# A nanobody against a Flavobacteriaceae N-acetyltransferase domain

The target is an N-acetyltransferase domain-containing protein from Flavobacteriaceae.

Target sequence: MNLINAETSDLEITYRIKRNSIKQYVEKIWGWNDSFQREIHKQKFIAHDIKLIEHNEKKIGFIVIKETDLEIYIENLLIEQNFQNLGIGKLVMEPIIKRAKTKKKQIRLQVFKINSKAQRFYVNLGFEKISDLENHIEMKKY

Starting nanobody: QVQLQESGGGLVQAGGSLRLSCAASGNTSNIYAMGWYRQAPGKEREFVAAITRTGLTDYADSVKGRFTISRDNAKNTVYLQMNSLKPEDTAVYYCASKLPDYWGQGTQVTVSS

Folding the sequences together gives this model.
């Protein structure tokens, strides 16, 4: 498993990964408009450093991390469904957790309230729920 | 964090118009789309309209042709122009961003027949 920087040519594959990972939740909460979601993704893609998750030379996911002096914020960690439950998410998160400890920073993220699998994943990594938002819970690891 | 503040709600007769405003403050750099949702008493919250930073719009079928969403990027403000209002448009209207999940407090719109 490798983390590699996304290039412009990765826009479509990262959109496909996002759609396949979150459409089921977004559709239930807000409804899904594909053209609208593509535009949002394109704007985020241009504005952020997206890291692709490569497994056996296949681009199977991506992570978006925003680090400030105060915290590490994980905006997205998305892995294609066929590659979930293989421990890849843990392998991606372990270096980030180690960096947070070294830099004495907390890690913060949000998870859909209706996505219990993702909630359990982060709990198993030592994250704690800290608040409820309208459609998400906020979690931190100290 | 981001705060969203709605304004412009009120009481209006059927066929009338109102303009809602939503001002975003705080760290807005990660907000790529904003929109409006509404909730009538005893009903589920429903999508009304949304606009991206670049001006792409989306509307619920029930408001298409009557409502217009727009934005002023310099003011970090989104507007909902509501024309030809009907009693069934009566609801609390919420401004929201999508991912990250920020919501305003809501503003009441009441359309009398």
């Amino acid at each position: 498993m490798n983390l590699i920087n996304a290039e412009t040519s990765d826009l479509e594959i990262t959109y496909r990964i996002k759609r396949n990972s979150i459409k089921q939740y977004v559709e239930k909460i807000w409804g899904w408009n594909d053209s609208f979601q593509r535009e949002i993704h394109k704007q985020k893609f241009i504005a952020h450093d997206i890291k692709l998750i490569e497994h056996n030379e296949k681009k199977i996911g991506f992570i978006v991390i925003k680090e400030t002096d105060l915290e590490i914020y994980i905006e997205n960690l998305l892995i294609e469904q066929n590659f979930q439950n293989l421990g890849i998410g843990k392998l991606v998160m372990e270096p980030i957790i180690k960096r947070a400890k070294t830099k004495k920073k907390q890690i913060r993220l949000q998870v859909f309230k209706i996505n219990s699998k993702a909630q359990r994943f982060y709990v198993n990594l030592g994250f704690e729920k800290i608040s409820d938002l309208e459609n998400h819970i906020e979690m931190k690891k100290y | 964090q981001v705060q969203l503040q709605e304004s412009g709600g009120g009481l209006v007769q059927a066929g009338g118009s109102l303009r809602l405003s939503c001002a975003a403050s705080g760290n807005t750099s990660n907000i790529y789309a904003m929109g409006w949702y509404r909730q009538a008493p005893g009903k589920e919250r429903e999508f009304v309209a949304a606009i991206t930073r670049t001006g792409l719009t989306d509307y619920a079928d029930s408001v298409k042709g009557r409502f217009t969403i727009s934005r002023d990027n310099a003011k970090n403000t989104v507007y909902l122009q509501m024309n030809s209002l009907k009693p069934e448009d009566t609801a609390v209207y919420y401004c929201a961003s999508k991912l990250p999940d920020y919501w305003g407090q809501g503003t009441q719109v009441t359309v009398s027949s």

The site combines a largely helical surface, including target W30, F36, E39, I40, Q43 and K44, with a strand-and-loop patch around target F112 and L133 to H136. Numbering is sequential along each chain and follows no antibody scheme.

Every structure and effect described here comes from a computed model of the interface, not from measurement. Each design mutates the template, meaning the best nanobody so far, and is compared with it.

## The CDR loops across the site

What does L56R/D58N do in CDR2?

Result: Predicted affinity falls. In the template, binder L56 lies against target F36 and E39, while binder D58 hydrogen-bonds to target N33. The mutant cannot be placed reliably, so its contacts offer no explanation.

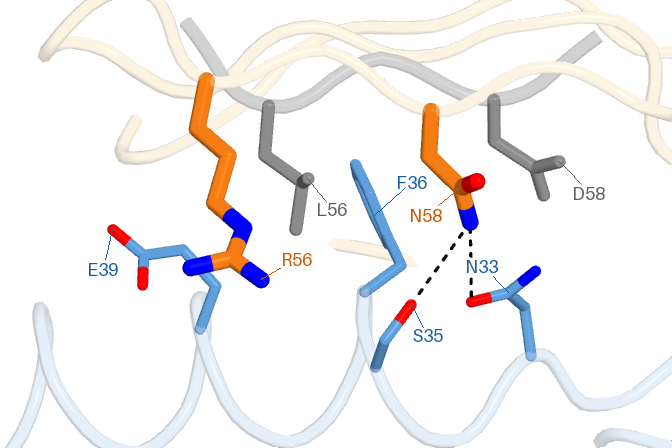
L56R/D58N near target N33, F36 and E39, with old side chains gray, new ones orange and target residues blue. The close-ups each come from a single predicted structure, whose polar contacts are dashed; only those that persist from model to model count as bonds in the text.

How does D58Y/L99F fare?

Result: The pair is disfavored by the calculation. Aromatic rings replace the aspartate beside target N33 and the CDR3 leucine resting on target W30 and F112. They may be too bulky, but the modelled complex is too uncertain to tell.

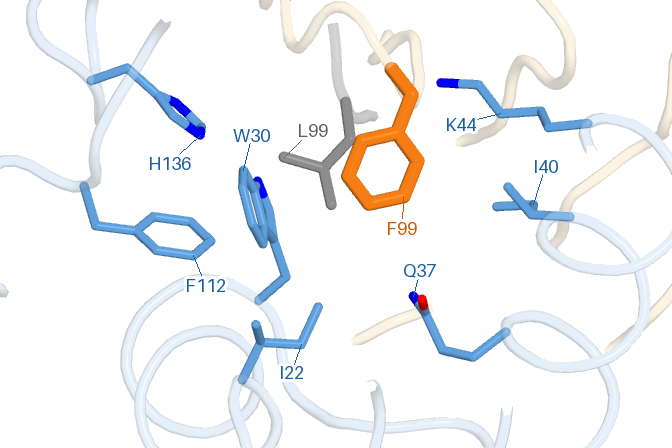
L99F among target W30, I40, F112 and H136.

And if L99F is paired with a CDR1 mutation, as Y32I/L99F?

Result: This is predicted to weaken binding. Binder Y32 lies along target Q43 and K44 and hydrogen-bonds to target H48, which an isoleucine side chain cannot do. No dependable pose emerges, and neither mutation can be blamed alone.

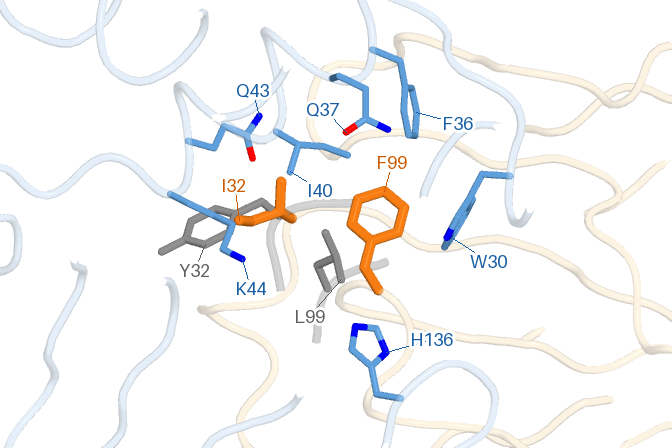
Y32I/L99F with target W30, I40, Q43 and K44.

What follows from T54Y/D101H?

Result: The mutations are predicted to destabilize the complex. Both replace small hydrogen-bonding residues with rings: binder T54 bonds to target E39, and binder D101 to target H136 and the N135 backbone. Those bonds may suffer, though the new arrangement is unresolved.

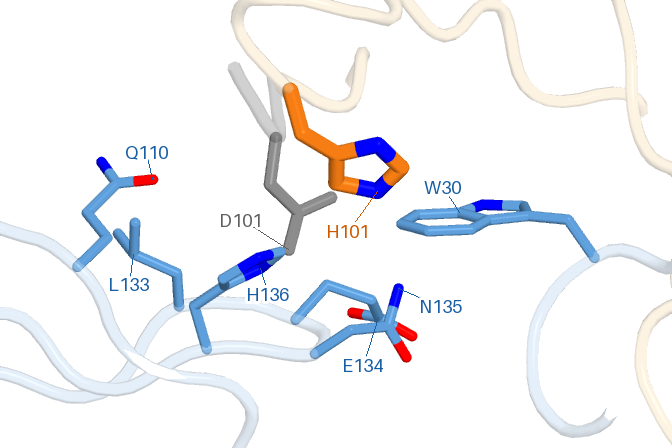
D101H laid onto the template's pose, near target E134, N135 and H136.

What about Y32T/A50W?

Result: The calculation disfavors it. Position 32 loses its ring, and a large indole replaces the CDR2 methyl group touching target F36. Crowding is plausible, but there is no trustworthy pose to show it.

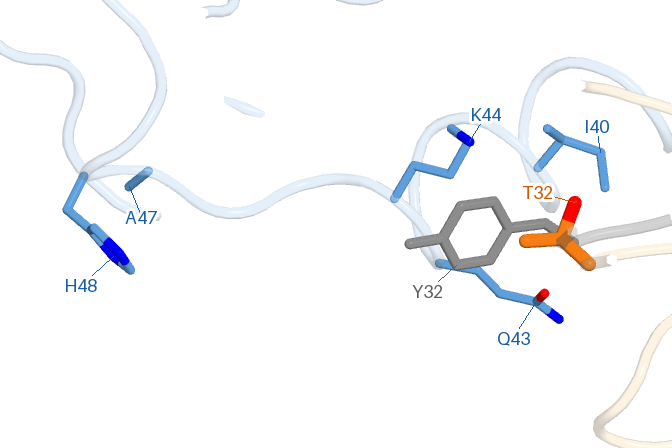
Y32T beside target Q43, K44 and H48.

## CDR3 and CDR2 around the target's aromatic residues

How does K98R/L99T affect CDR3?

Result: Predicted affinity rises sharply, and this design becomes the template. Binder R98 rests on target W30, as the lysine did. Binder T99 only grazes target W30, K44 and H136, giving up the leucine's packing, while binder D101 gains contact with target L133. Arginine's flat, charged group may suit the tryptophan ring, but the two mutations are not tested separately.

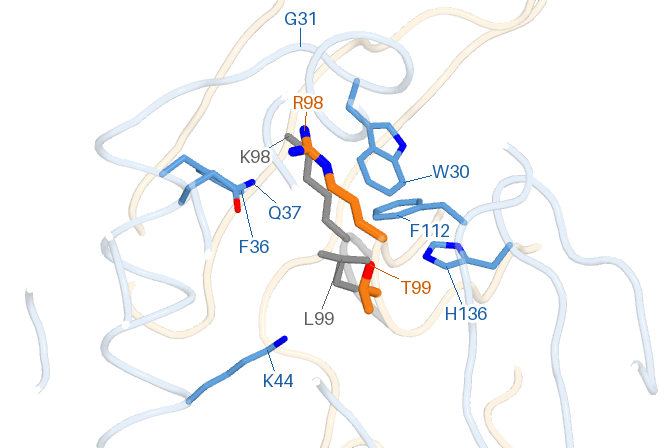
K98R/L99T around target W30, K44, F112 and H136.

What does L56R/T99E do on this template?

Result: It is predicted to strengthen binding, and both mutations are carried forward. Binder R56 keeps the leucine's contacts with target S35 and E39 and adds target F36, while binder E99 reaches target F112. A positive charge near target E39 may help, as may the longer reach at 99. L56R also appeared in a disfavored pair, so its own contribution is uncertain.

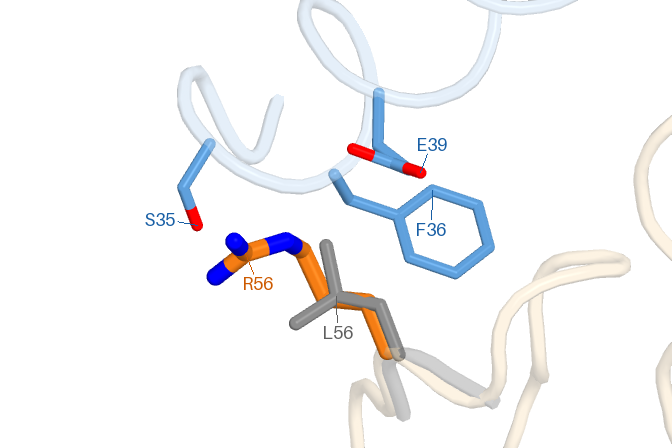
L56R alongside target S35, F36 and E39.

What happens with D101T alone?

Result: Predicted affinity falls steeply. Binder D101 makes hydrogen bonds with target Q110, N135 and H136, several involving backbone atoms. Threonine loses these and leans on target W30. Binder E99 gains a salt bridge to target K18 and contacts with target I40 and K44, apparently too little to replace the aspartate's network.

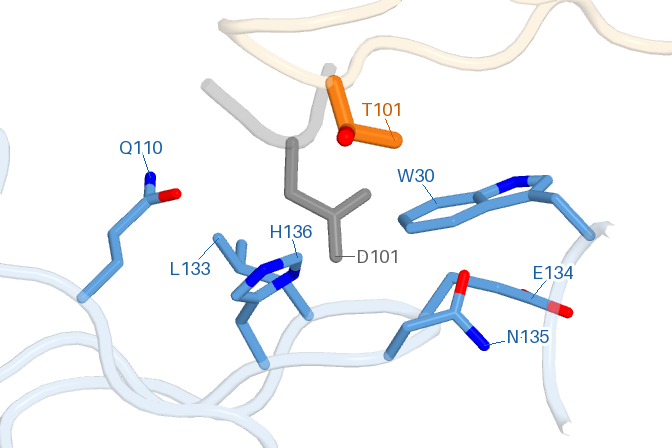
D101T between target W30, Q110, N135 and H136.

How does the interface respond to D58N/E99D?

Result: The pair is strongly disfavored by the calculation. Binder N58 preserves the contacts with target N33 and F36. The shorter D99 leaves target F112 and only brushes target K44, and binder D101 loses its backbone hydrogen bond with target Q110. This suggests that reach matters at 99, although the lost charge at 58 could also count.

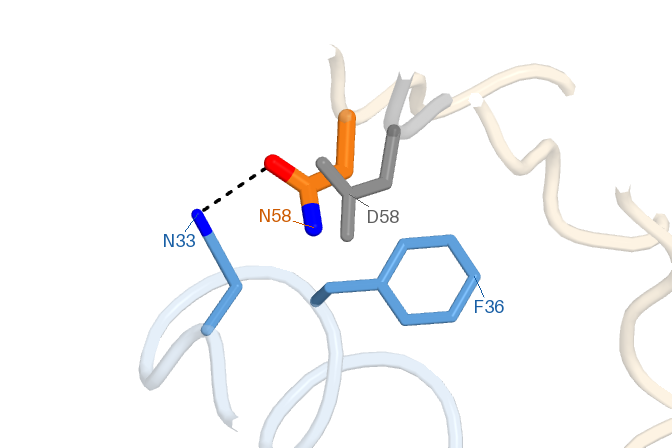
D58N next to target N33 and F36.

## CDR1 and CDR2 along the helix

What is the effect of Y32G?

Result: It is predicted to stabilize the complex greatly, and it joins the template. The tyrosine's packing and its bond to target H48 disappear, leaving glycine in faint contact with target I40, Q43 and K44. The pose shifts, and hydrogen bonds involving backbone form from binder N30 to target K44, binder Y37 to target W30, and binder R53 to target Q43. Removing the side chain probably lets the nanobody settle differently against the helix, so even a residue with good contacts can be an obstacle.

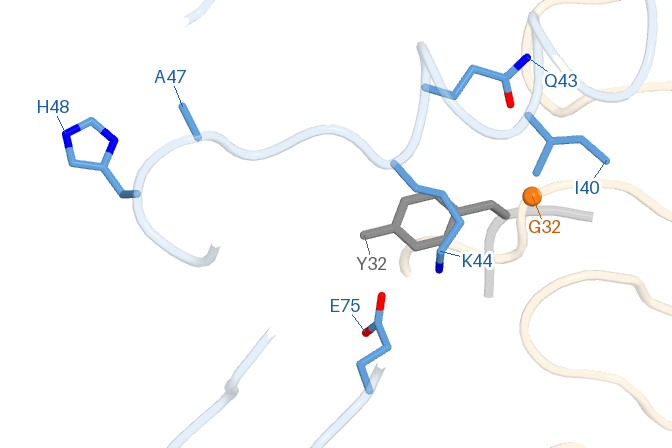
Y32G facing target I40, Q43, K44 and H48.

What does I51D do in CDR2?

Result: Predicted affinity drops a long way. Binder I51 hardly meets target F36, and aspartate has no lasting target contact, so the interface does not explain the loss. This position usually points into a nanobody's core, where a charge could disturb the loop's support.

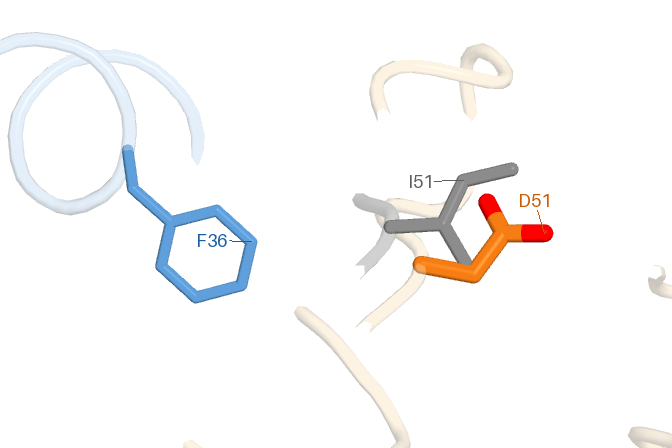
I51D near target F36.

And its neighbor, with A50V?

Result: This is predicted to weaken binding greatly. Valine touches target F36 as alanine does, but binder D58 loses its packing against target N33 and F36. The extra methyl groups probably hold this part of the interface apart.

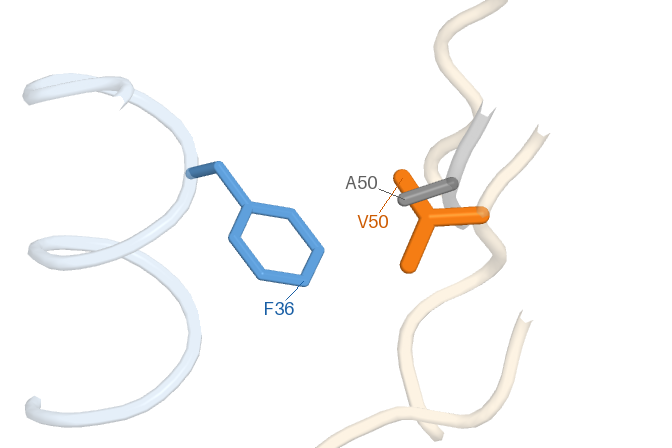
A50V beside target F36.

## The loops around target W30 and the helix

How does N30W/R98I fare?

Result: The calculation strongly disfavors it. The new CDR1 tryptophan lies on target K66, T68 and Y73, in place of a backbone hydrogen bond with target K44. Binder I98 leaves target W30, binder Y37 loses its bond to that residue, and binder E99 comes near the like-charged target E75. The new packing seems to come at the expense of the central contacts.

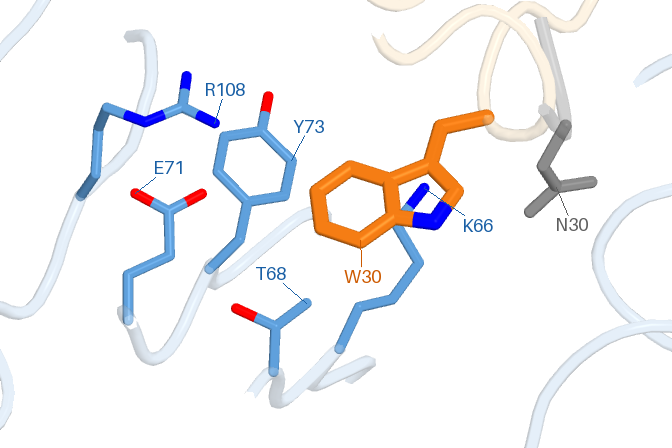
N30W near target K66, T68 and Y73, with the old binder laid onto the new pose.

What comes of R53Y/R98G?

Result: The pair is predicted to destabilize the complex severely. In the template, binder R53 makes a backbone hydrogen bond with target Q43, and binder R98 covers target W30. Glycine has no side chain to offer that ring, a possible cause that the uncertain pose cannot confirm.

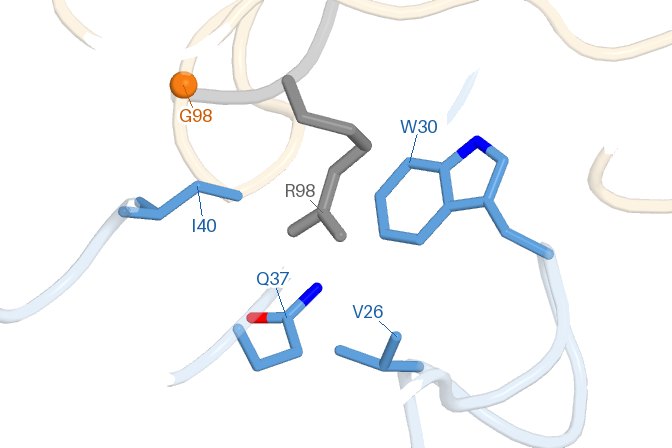
R98G with target V26, W30, Q37 and I40.

What about two serines, G32S/R53S?

Result: Predicted affinity falls markedly. Binder S32 makes fuller contact with target I40 and K44, and binder S53 hydrogen-bonds to target Q43. Binder D101 gains bonds to target N135, but framework Y37 loses its bond to target W30, and framework W103 loses contacts with target W30 and N135. Even a small side chain at 32 may alter the seating, though R53S could share responsibility.

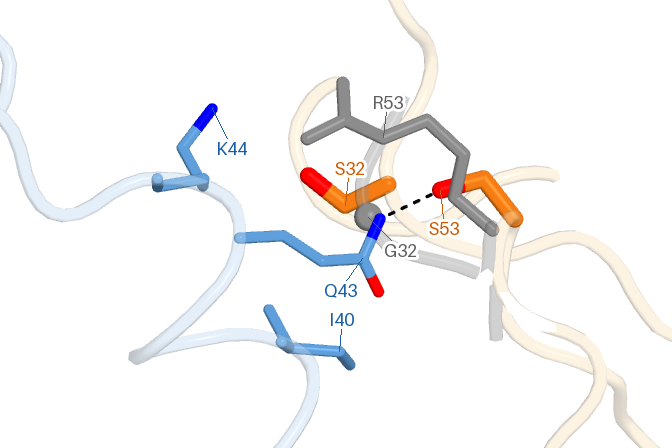
G32S/R53S along target I40, Q43 and K44.

And two isoleucines, D58I/R98I?

Result: Binding is predicted to weaken substantially. Binder I58 still touches target N33 and F36 but lacks the hydrogen bond. Binder I98 stays on target W30, yet binder Y37, D101 and W103 each lose an interaction with that tryptophan. Hydrophobic contact alone seems a poor substitute for the two charged residues.

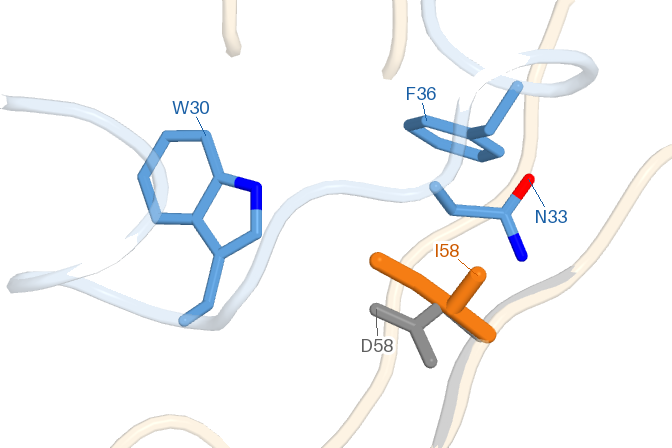
D58I with target W30, N33 and F36, the old binder laid onto the new pose.

## The interface as a whole

The best design is the one produced by Y32G. It carries Y32G/L56R/K98R/L99E relative to the start and is strongly favored over it, with a confidently predicted interface.

Final nanobody: QVQLQESGGGLVQAGGSLRLSCAASGNTSNIGAMGWYRQAPGKEREFVAAITRTGRTDYADSVKGRFTISRDNAKNTVYLQMNSLKPEDTAVYYCASREPDYWGQGTQVTVSS

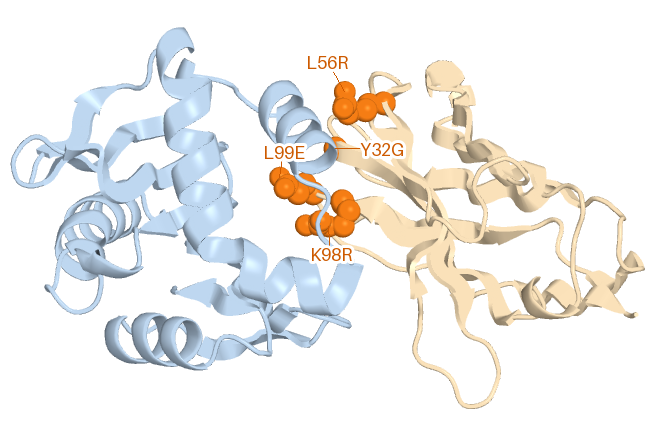
The final complex, with the target pale blue, the binder pale orange and side chains that differ from the start as orange spheres.

The predictions favor a binder that surrounds target W30 with R98, D101 and the framework aromatics Y37 and W103. They prefer aspartate at 101, hydrogen-bonded to target H136, and the best design has a long acidic side chain at 99, reaching target K18. Binder R45 adds a salt bridge to target E134.

Along the helix, they favor small binder residues: glycine at 32, and alanine at 50 against target F36. Polar side chains border these, with binder T54 and R56 at target E39 and binder D58 at target N33.

Single mutations argue against added bulk at 50, a negative charge at 51 and threonine at 101. With less certainty, paired mutations argue against replacing binder D58 or R98, shortening binder E99, or giving position 32 a side chain again.